# Reading an antibody interface on a YlxR family protein

We start with an antibody Fv, a heavy and a light variable domain, modelled against a YlxR family protein from Chloroflexota.

The target: MGGSPRPRPTRTCVACRTERDKRALVRVVRTPDGLTTLDPTGRLAGRGAYLCADGACWQAALKRRSIEHALGVSLAPELRARLSAGPEPTRTPTEGGSSGT

The starting design: VH: QVQLVQSGAEVKKPGASVKVSCKASGYTFTDDSIHWVRQAPGQGLEWMGRIDPDDGFTKYAPRLQDRVTMTRDTSTSTVYMELSSLRSEDTAVYYCARYDYKGNSWYWGQGTTVTVSS VL: DVVMTQSPLSLPVTLGQPASISCKSSQSLDQLFVSGALHWFQQRPGQSPRRLIYKVSNRDSGVPDRFSGSGSGTDFTLKISRVEAEDVGVYYCMQYLVEPLTFGQGTRLEIK

Predicted structure:
Amino acid sequence: MGGSPRPRPTRTCVACRTERDKRALVRVVRTPDGLTTLDPTGRLAGRGAYLCADGACWQAALKRRSIEHALGVSLAPELRARLSAGPEPTRTPTEGGSSGT
Amino acid sequence: QVQLVQSGAEVKKPGASVKVSCKASGYTFTDDSIHWVRQAPGQGLEWMGRIDPDDGFTKYAPRLQDRVTMTRDTSTSTVYMELSSLRSEDTAVYYCARYDYKGNSWYWGQGTTVTVSS
Amino acid sequence: DVVMTQSPLSLPVTLGQPASISCKSSQSLDQLFVSGALHWFQQRPGQSPRRLIYKVSNRDSGVPDRFSGSGSGTDFTLKISRVEAEDVGVYYCMQYLVEPLTFGQGTRLEIK
Repeated sequence: MGGSPRPRPTRTCVACRTERDKRALVRVVRTPDGLTTLDPTGRLAGRGAYLCADGACWQAALKRRSIEHALGVSLAPELRARLSAGPEPTRTPTEGGSSGT
Repeated sequence: QVQLVQSGAEVKKPGASVKVSCKASGYTFTDDSIHWVRQAPGQGLEWMGRIDPDDGFTKYAPRLQDRVTMTRDTSTSTVYMELSSLRSEDTAVYYCARYDYKGNSWYWGQGTTVTVSS
Repeated sequence: DVVMTQSPLSLPVTLGQPASISCKSSQSLDQLFVSGALHWFQQRPGQSPRRLIYKVSNRDSGVPDRFSGSGSGTDFTLKISRVEAEDVGVYYCMQYLVEPLTFGQGTRLEIK
């Protein structure tokens, strides 16, 4: 019953494997020349992988190489650094690094 | 050695369909997207779309999306591009092309001439 | 769609002289982690296209150093410092920032 998929604005996070509304996810793209980058608008050319937009899964994705497995390429160092820093900051990070708990 | 070998030339009547094949060898077929690009006689290059061979995901140029279908067969390392409802303006050389990210190189098939004439 | 506009469309050049090809995009080709999402291709008579320059300014392997690329944002240039007979063909810029990927109209380089 219902055999073919329907068009829907949902995707699965590569790290936590939860299906979410596409608006709750951020796209990471492998560009046609094999570079990896964030795609906040969802419009960049290339193969995509999705992560929870709130950043909750980003450290796990980095540790498990979930993005590399989904895209078939290594992450650009700049993208790895961006993901390590987390999503849009609520404040500018202070010099001397973060005081995480 | 990486090769993309395309099927031979086709002559079609308006309203028919054409299916062009592109057989890949010399690399892991599922690693990279295959793009299709066409070139009408004396004209420039037009991107038609791409297929990701690992899961079969496709993205088509909006001008063509109602008429183009791309598929792949991982057991033969072959992608297919089918264009339906052919018109005389679809007369072109059709290329498949692949980006090899490890070697940072683009590889192109030899091209397939499709002629649409009444 | 991002429109790519090349000029000139026809470029007759004397052997040994420089050549310059302009490519302009209807939108900036820069992003947060991506700058200059633009390639240059060469198509010699009767052949498939070949990438010459990737990401604005980087020569592909085996491309002579007389070829150079430059530019940013919406304005890009391919230069050949000394044109040789083997350079005859059509040159295309292509943006790869967004899909559909789009090419310039092509610049036909000929020896006069």

Every structure and binding effect here comes from computation rather than measurement. Numbering runs sequentially along each chain, without an antibody numbering scheme. Binder residues are called heavy or light; the others belong to the target.

The heavy chain meets target arginines with acids: heavy D32 forms a salt bridge with R30, and heavy D54 with R47. Heavy Y99 and light Y96, each from its chain's third binding loop, lie against target P32 and D33. Light L97, V98 and E99 follow the target loop from R43 to A45, while light F33 rests on target T37, L38 and R82. Each round edits the best design so far, which we call the parent.

## 1. Light E99→S

In silico, the light E99→S variant's affinity declines relative to the parent. The glutamate, in CDR-L3, lies against target A45. Serine gives up both reach and charge, but the variant has no reliable pose to tell us which matters.

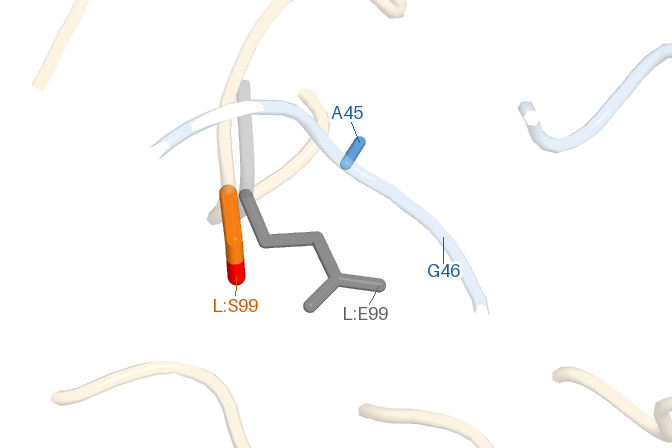
Light E99→S overlaid on the parent's pose near target A45 and G46, with the old side chain gray, the new one orange and target residues blue. In every panel, a dashed line is a polar contact in that particular model; the text counts only contacts that most of the models share.

## 2. Light V98→Q

Carrying light V98→Q, the binder is predicted to bind worse than the parent. Valine sits against target R43. A polar amide may suit that spot less well, though the model cannot place this variant with confidence.

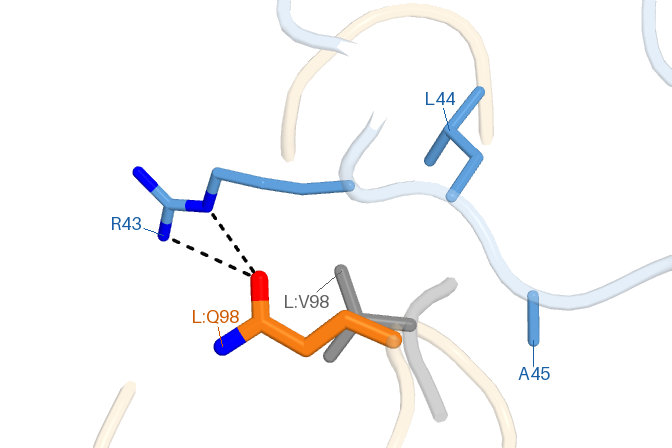
Light V98→Q beside target R43, L44 and A45.

## 3. Light L32→V

With light L32→V, the complex is predicted to form less readily. This CDR-L1 leucine has no consistent target contact, and the variant's placement is uncertain, so contacts do not explain the loss. The starting design remains our parent.

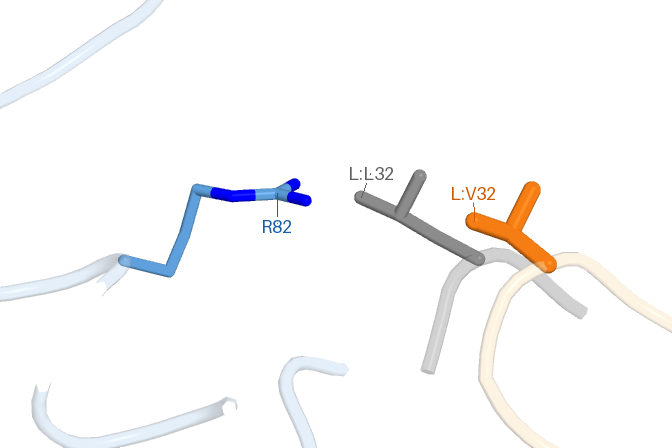
Light L32→V with target R82.

## 4. Light F33→Q

Predicted binding under light F33→Q is improved. In CDR-L1, a ring resting on target T37, L38 and R82 gives way to an amide that hydrogen-bonds to T37, suggesting that this patch prefers a polar partner.

Other contacts shift too, and may contribute. Light K55 gains a salt bridge with target D33. Heavy Y99 gains a hydrogen bond to the target P32 backbone but stops packing against D33, and heavy D31 loses its backbone hydrogen bond to target R30. We carry this edit forward.

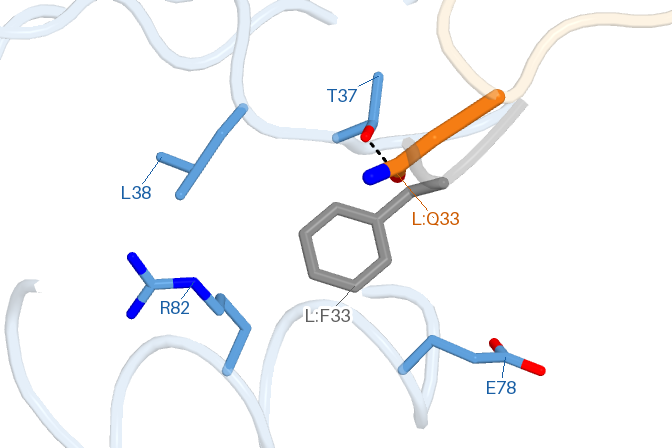
Light F33→Q among target T37, L38, E78 and R82.

## 5. Heavy D32→F

With the new parent as the baseline, heavy D32→F keeps computed affinity about level. This CDR-H1 aspartate began with a salt bridge, but in this parent it has no lasting contact, and phenylalanine finds none either. Hydrogen bonds from heavy Y99 to target P32 and light Q33 to target T37 drop out. We keep the aspartate.

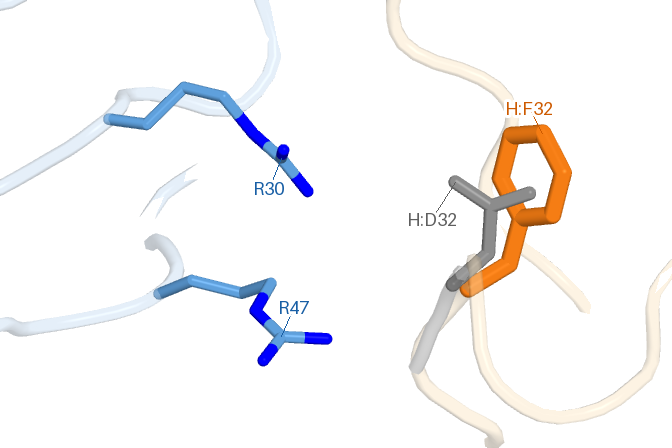
Heavy D32→F with target R30 and R47.

## 6. Light L101→G

Under light L101→G, predicted affinity falls sharply. The leucine only grazes target A45, so direct contact hardly accounts for this, and the variant has no dependable pose. Glycine removes the side chain and frees the backbone, which may leave CDR-L3 poorly supported.

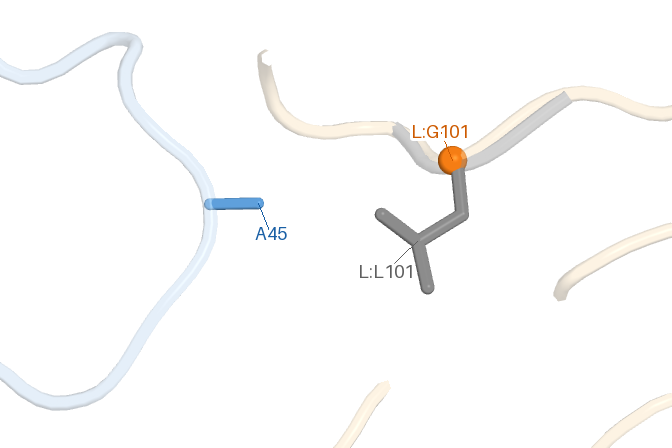
Light L101→G overlaid on the parent's pose, near target A45.

## 7. Heavy T30→D

In silico, the heavy T30→D variant's affinity is on par with the parent's. Either CDR-H1 residue just brushes target R47, so the added charge gains no salt bridge. Heavy R50 loses its hydrogen bond to the target G46 backbone at no apparent cost. Threonine stays.

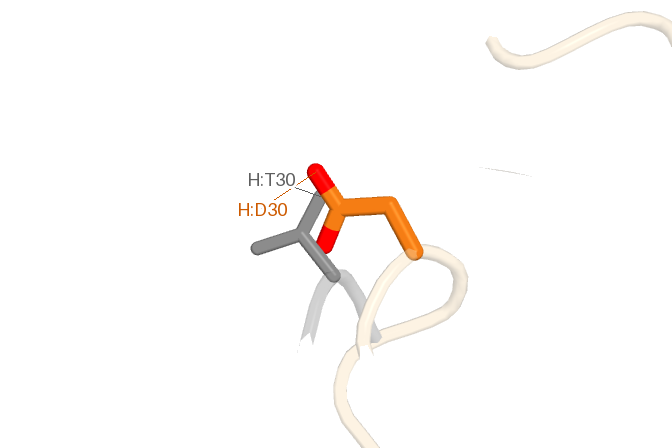
Heavy T30→D, with no target residue close enough to draw.

## 8. Light L97→P

Carrying light L97→P, the binder is expected to bind far worse than the parent. Leucine leans on target L44 while its backbone hydrogen-bonds to that of target A45. Proline lacks an amide hydrogen and restricts backbone shape, so it plausibly disrupts that pairing, although we have no trustworthy pose to check.

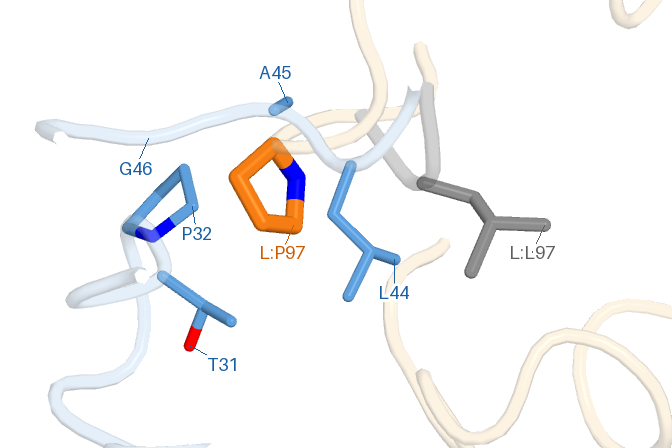
Light L97→P overlaid on the parent's pose, with target T31, P32, L44, A45 and G46.

## 9. Light Y96→K

With light Y96→K, the modelled complex forms far less readily. Tyrosine covers target P32 and D33 and hydrogen-bonds to D33. You might expect lysine to suit an aspartate, but no convincing pose emerges. Charge alone apparently cannot replace the ring and its hydroxyl.

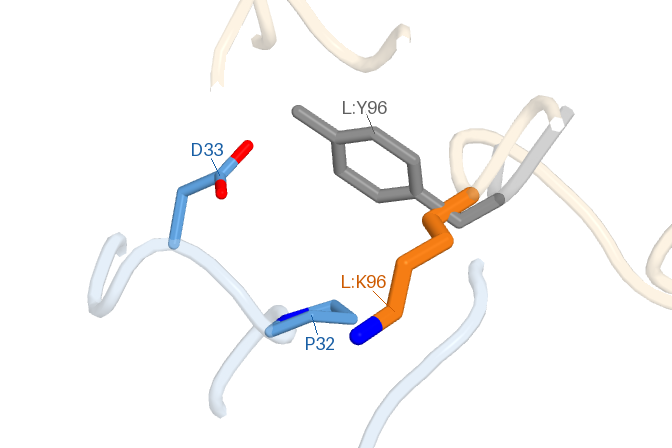
Light Y96→K beside target P32 and D33.

## 10. Heavy D31→Y

Computed binding under heavy D31→Y is preserved. The aspartate only skims target R47, whereas tyrosine makes a backbone hydrogen bond to it and reaches target G72. The extra contact brings no clear benefit, so the parent stands.

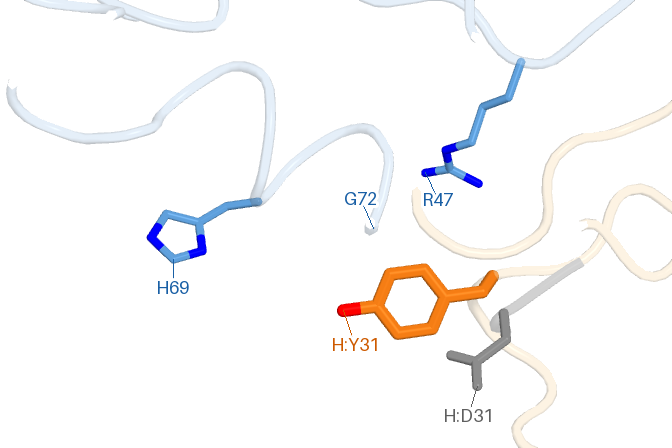
Heavy D31→Y near target R47, H69 and G72.

## 11. Light L101→R

Against the parent, light L101→R holds predicted affinity at baseline. Leucine grazes target A45; arginine grazes both A45 and P32. Light V98 picks up target L44, while light Q33 loses its hydrogen bond to target T37. Recalling glycine, we can infer that bulk matters here more than exact chemistry. We keep leucine.

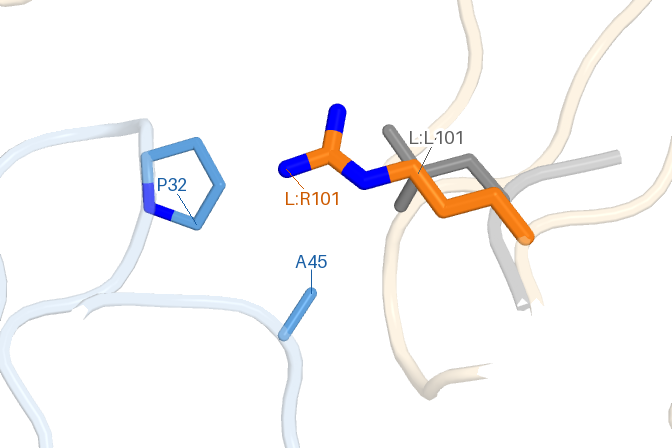
Light L101→R near target P32 and A45.

## 12. Heavy F57→D

Under heavy F57→D, computed affinity moves upward. In CDR-H2, phenylalanine simply lies against target R11. Aspartate keeps that contact, adds a salt bridge to R11, and meets target Y50 with packing and a hydrogen bond. A carboxylate seems a better match for these strand residues, even though heavy R50 loses its bond to the target G46 backbone. This becomes the parent.

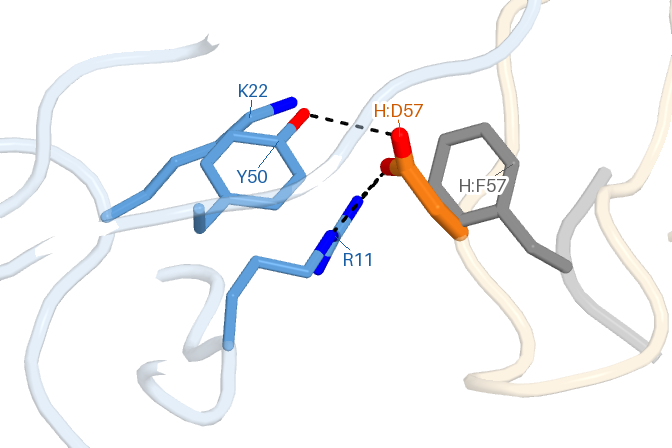
Heavy F57→D with target R11, K22 and Y50.

## 13. Light K55→H

In silico, the light K55→H variant's affinity drops below the parent's. Histidine in CDR-L2 still touches target D33 but, shorter and mostly neutral, lacks lysine's salt bridge. That probably contributes, though heavy D57 also loses its packing against target R11 and its hydrogen bond to target Y50.

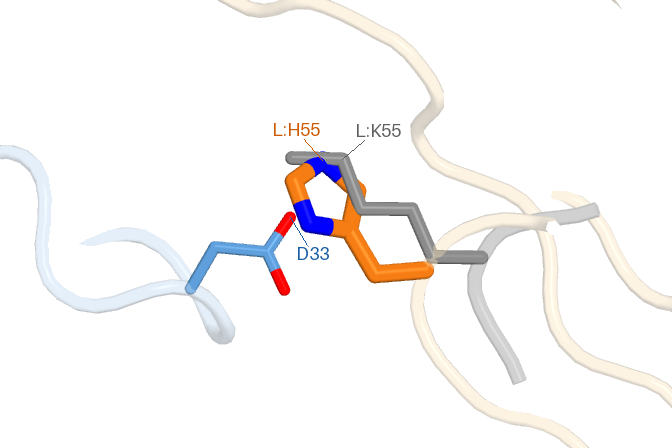
Light K55→H beside target D33.

## 14. Light L97→F

Carrying light L97→F, the binder is predicted to bind like the parent. The backbone bond with target A45 survives, and the ring contacts target L44, which leucine no longer does in this parent. Alongside the proline result, this suggests that the backbone pairing matters most. Leucine stays.

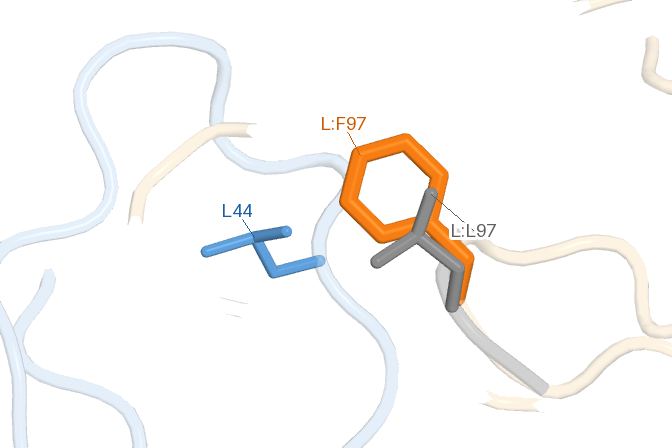
Light L97→F beside target L44.

## 15. Heavy D31→W

With heavy D31→W, the complex is expected to form less readily. Aspartate now makes a backbone hydrogen bond to target R47. Tryptophan keeps it and adds another to target R30, while heavy Q65 and V68 gain backbone bonds to target R6. These gains leave the decline unexplained.

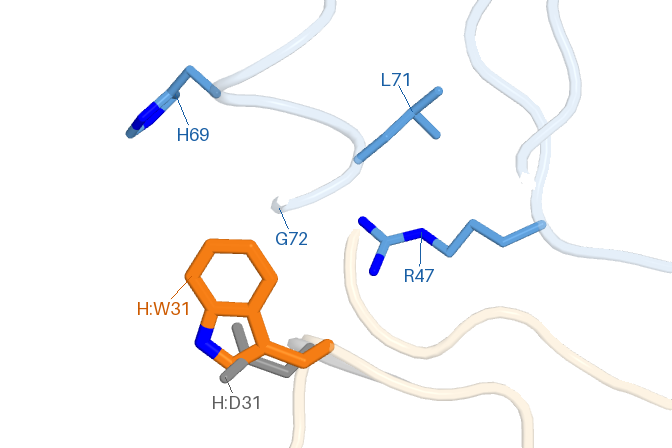
Heavy D31→W near target R47, H69, L71 and G72.

## 16. Heavy Y99→F

Modelled binding under heavy Y99→F is improved. Removing the hydroxyl costs a hydrogen bond to the target P32 backbone, but the ring stays against that proline. Nearby in CDR-H3, heavy Y101 settles onto target T31 and G46 and hydrogen-bonds to the R47 backbone. The benefit may come from that rearrangement. We carry the edit forward.

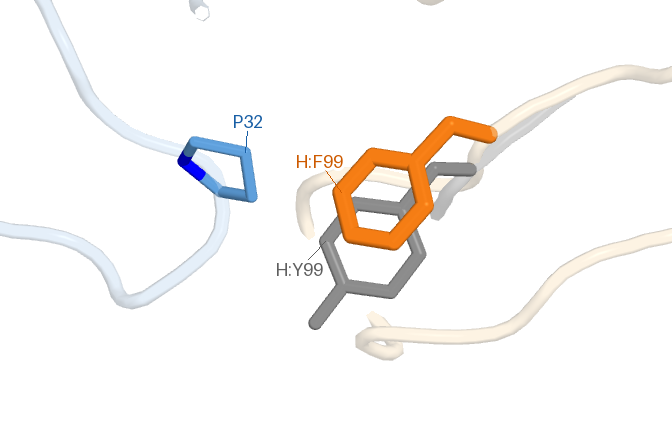
Heavy Y99→F beside target P32.

## 17. Light E99→M

With this parent as the baseline, light E99→M greatly lowers predicted affinity. Methionine retains glutamate's backbone pairing with target R43 and its contact with A45, even adding a backbone bond to R43. Heavy Y101 comes off target T31, but that seems little for so large a drop. Since serine also scores below glutamate, we might suspect that negative charge matters beside this arginine-rich surface.

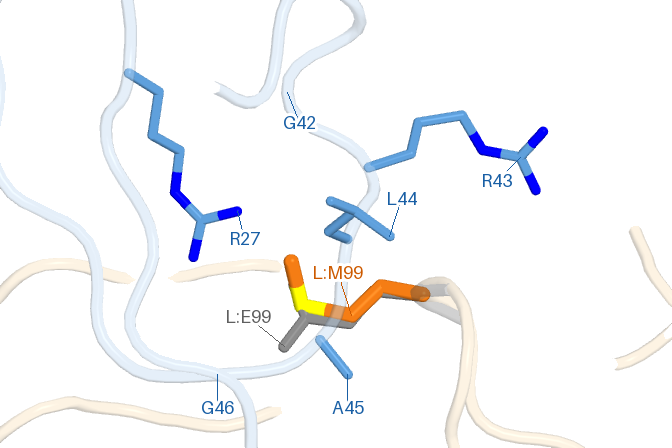
Light E99→M with target R27 and the loop from G42 to G46.

## 18. Light V98→L

Under light V98→L, computed affinity hardly moves. Leucine keeps valine's contact with target R43 and extends to L44, and heavy N104 gains a hydrogen bond to target D33. Unlike glutamine, a larger nonpolar side chain appears acceptable here. We keep valine.

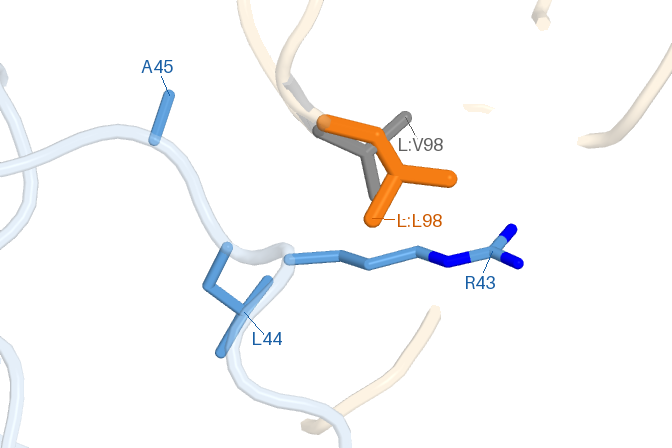
Light V98→L beside target R43, L44 and A45.

## What this target wants

The best design overall comes from round 16 and carries light F33→Q + heavy F57→D + heavy Y99→F. Its predicted binding is far better than the starting design's, and its interface is modelled with confidence.

The final design: VH: QVQLVQSGAEVKKPGASVKVSCKASGYTFTDDSIHWVRQAPGQGLEWMGRIDPDDGDTKYAPRLQDRVTMTRDTSTSTVYMELSSLRSEDTAVYYCARFDYKGNSWYWGQGTTVTVSS VL: DVVMTQSPLSLPVTLGQPASISCKSSQSLDQLQVSGALHWFQQRPGQSPRRLIYKVSNRDSGVPDRFSGSGSGTDFTLKISRVEAEDVGVYYCMQYLVEPLTFGQGTRLEIK

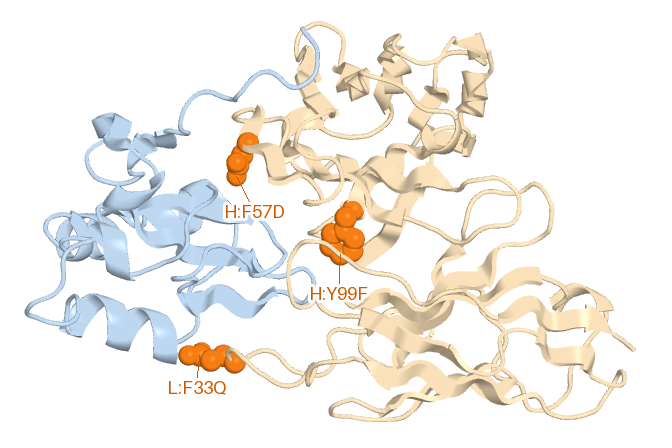
The whole final complex, with the target pale blue, the binder pale orange and side chains that differ from the start as orange spheres.

Around target P32 and D33, the predictions favor aromatic rings: phenylalanine at heavy 99 and tyrosine at light 96, with heavy Y101 packed alongside. They prefer lysine to histidine at light 55, although the final model shows it touching D33 without the salt bridge. Near target T37, they favor a hydrogen-bonding glutamine over phenylalanine at light 33.

Along the target loop from R43 to A45, they favor a CDR-L3 that can pair backbone to backbone. That means leucine or phenylalanine at light 97, a nonpolar residue at light 98, glutamate at light 99 and a substantial side chain at light 101. Nearby, light 32 does better as leucine than valine. For the target's arginines, the models pair heavy D57 with R11 and heavy D54 with R47, though the latter pairing is never varied.

The largest predicted losses tell us what to avoid, and all fall in CDR-L3: lysine at light 96, proline at light 97, methionine at light 99 and glycine at light 101. The edits at heavy 30 to 32 bring no predicted gain, even when they add contacts. Above all, the predictions favor keeping CDR-L3 intact and giving the target's charged and polar groups complementary partners.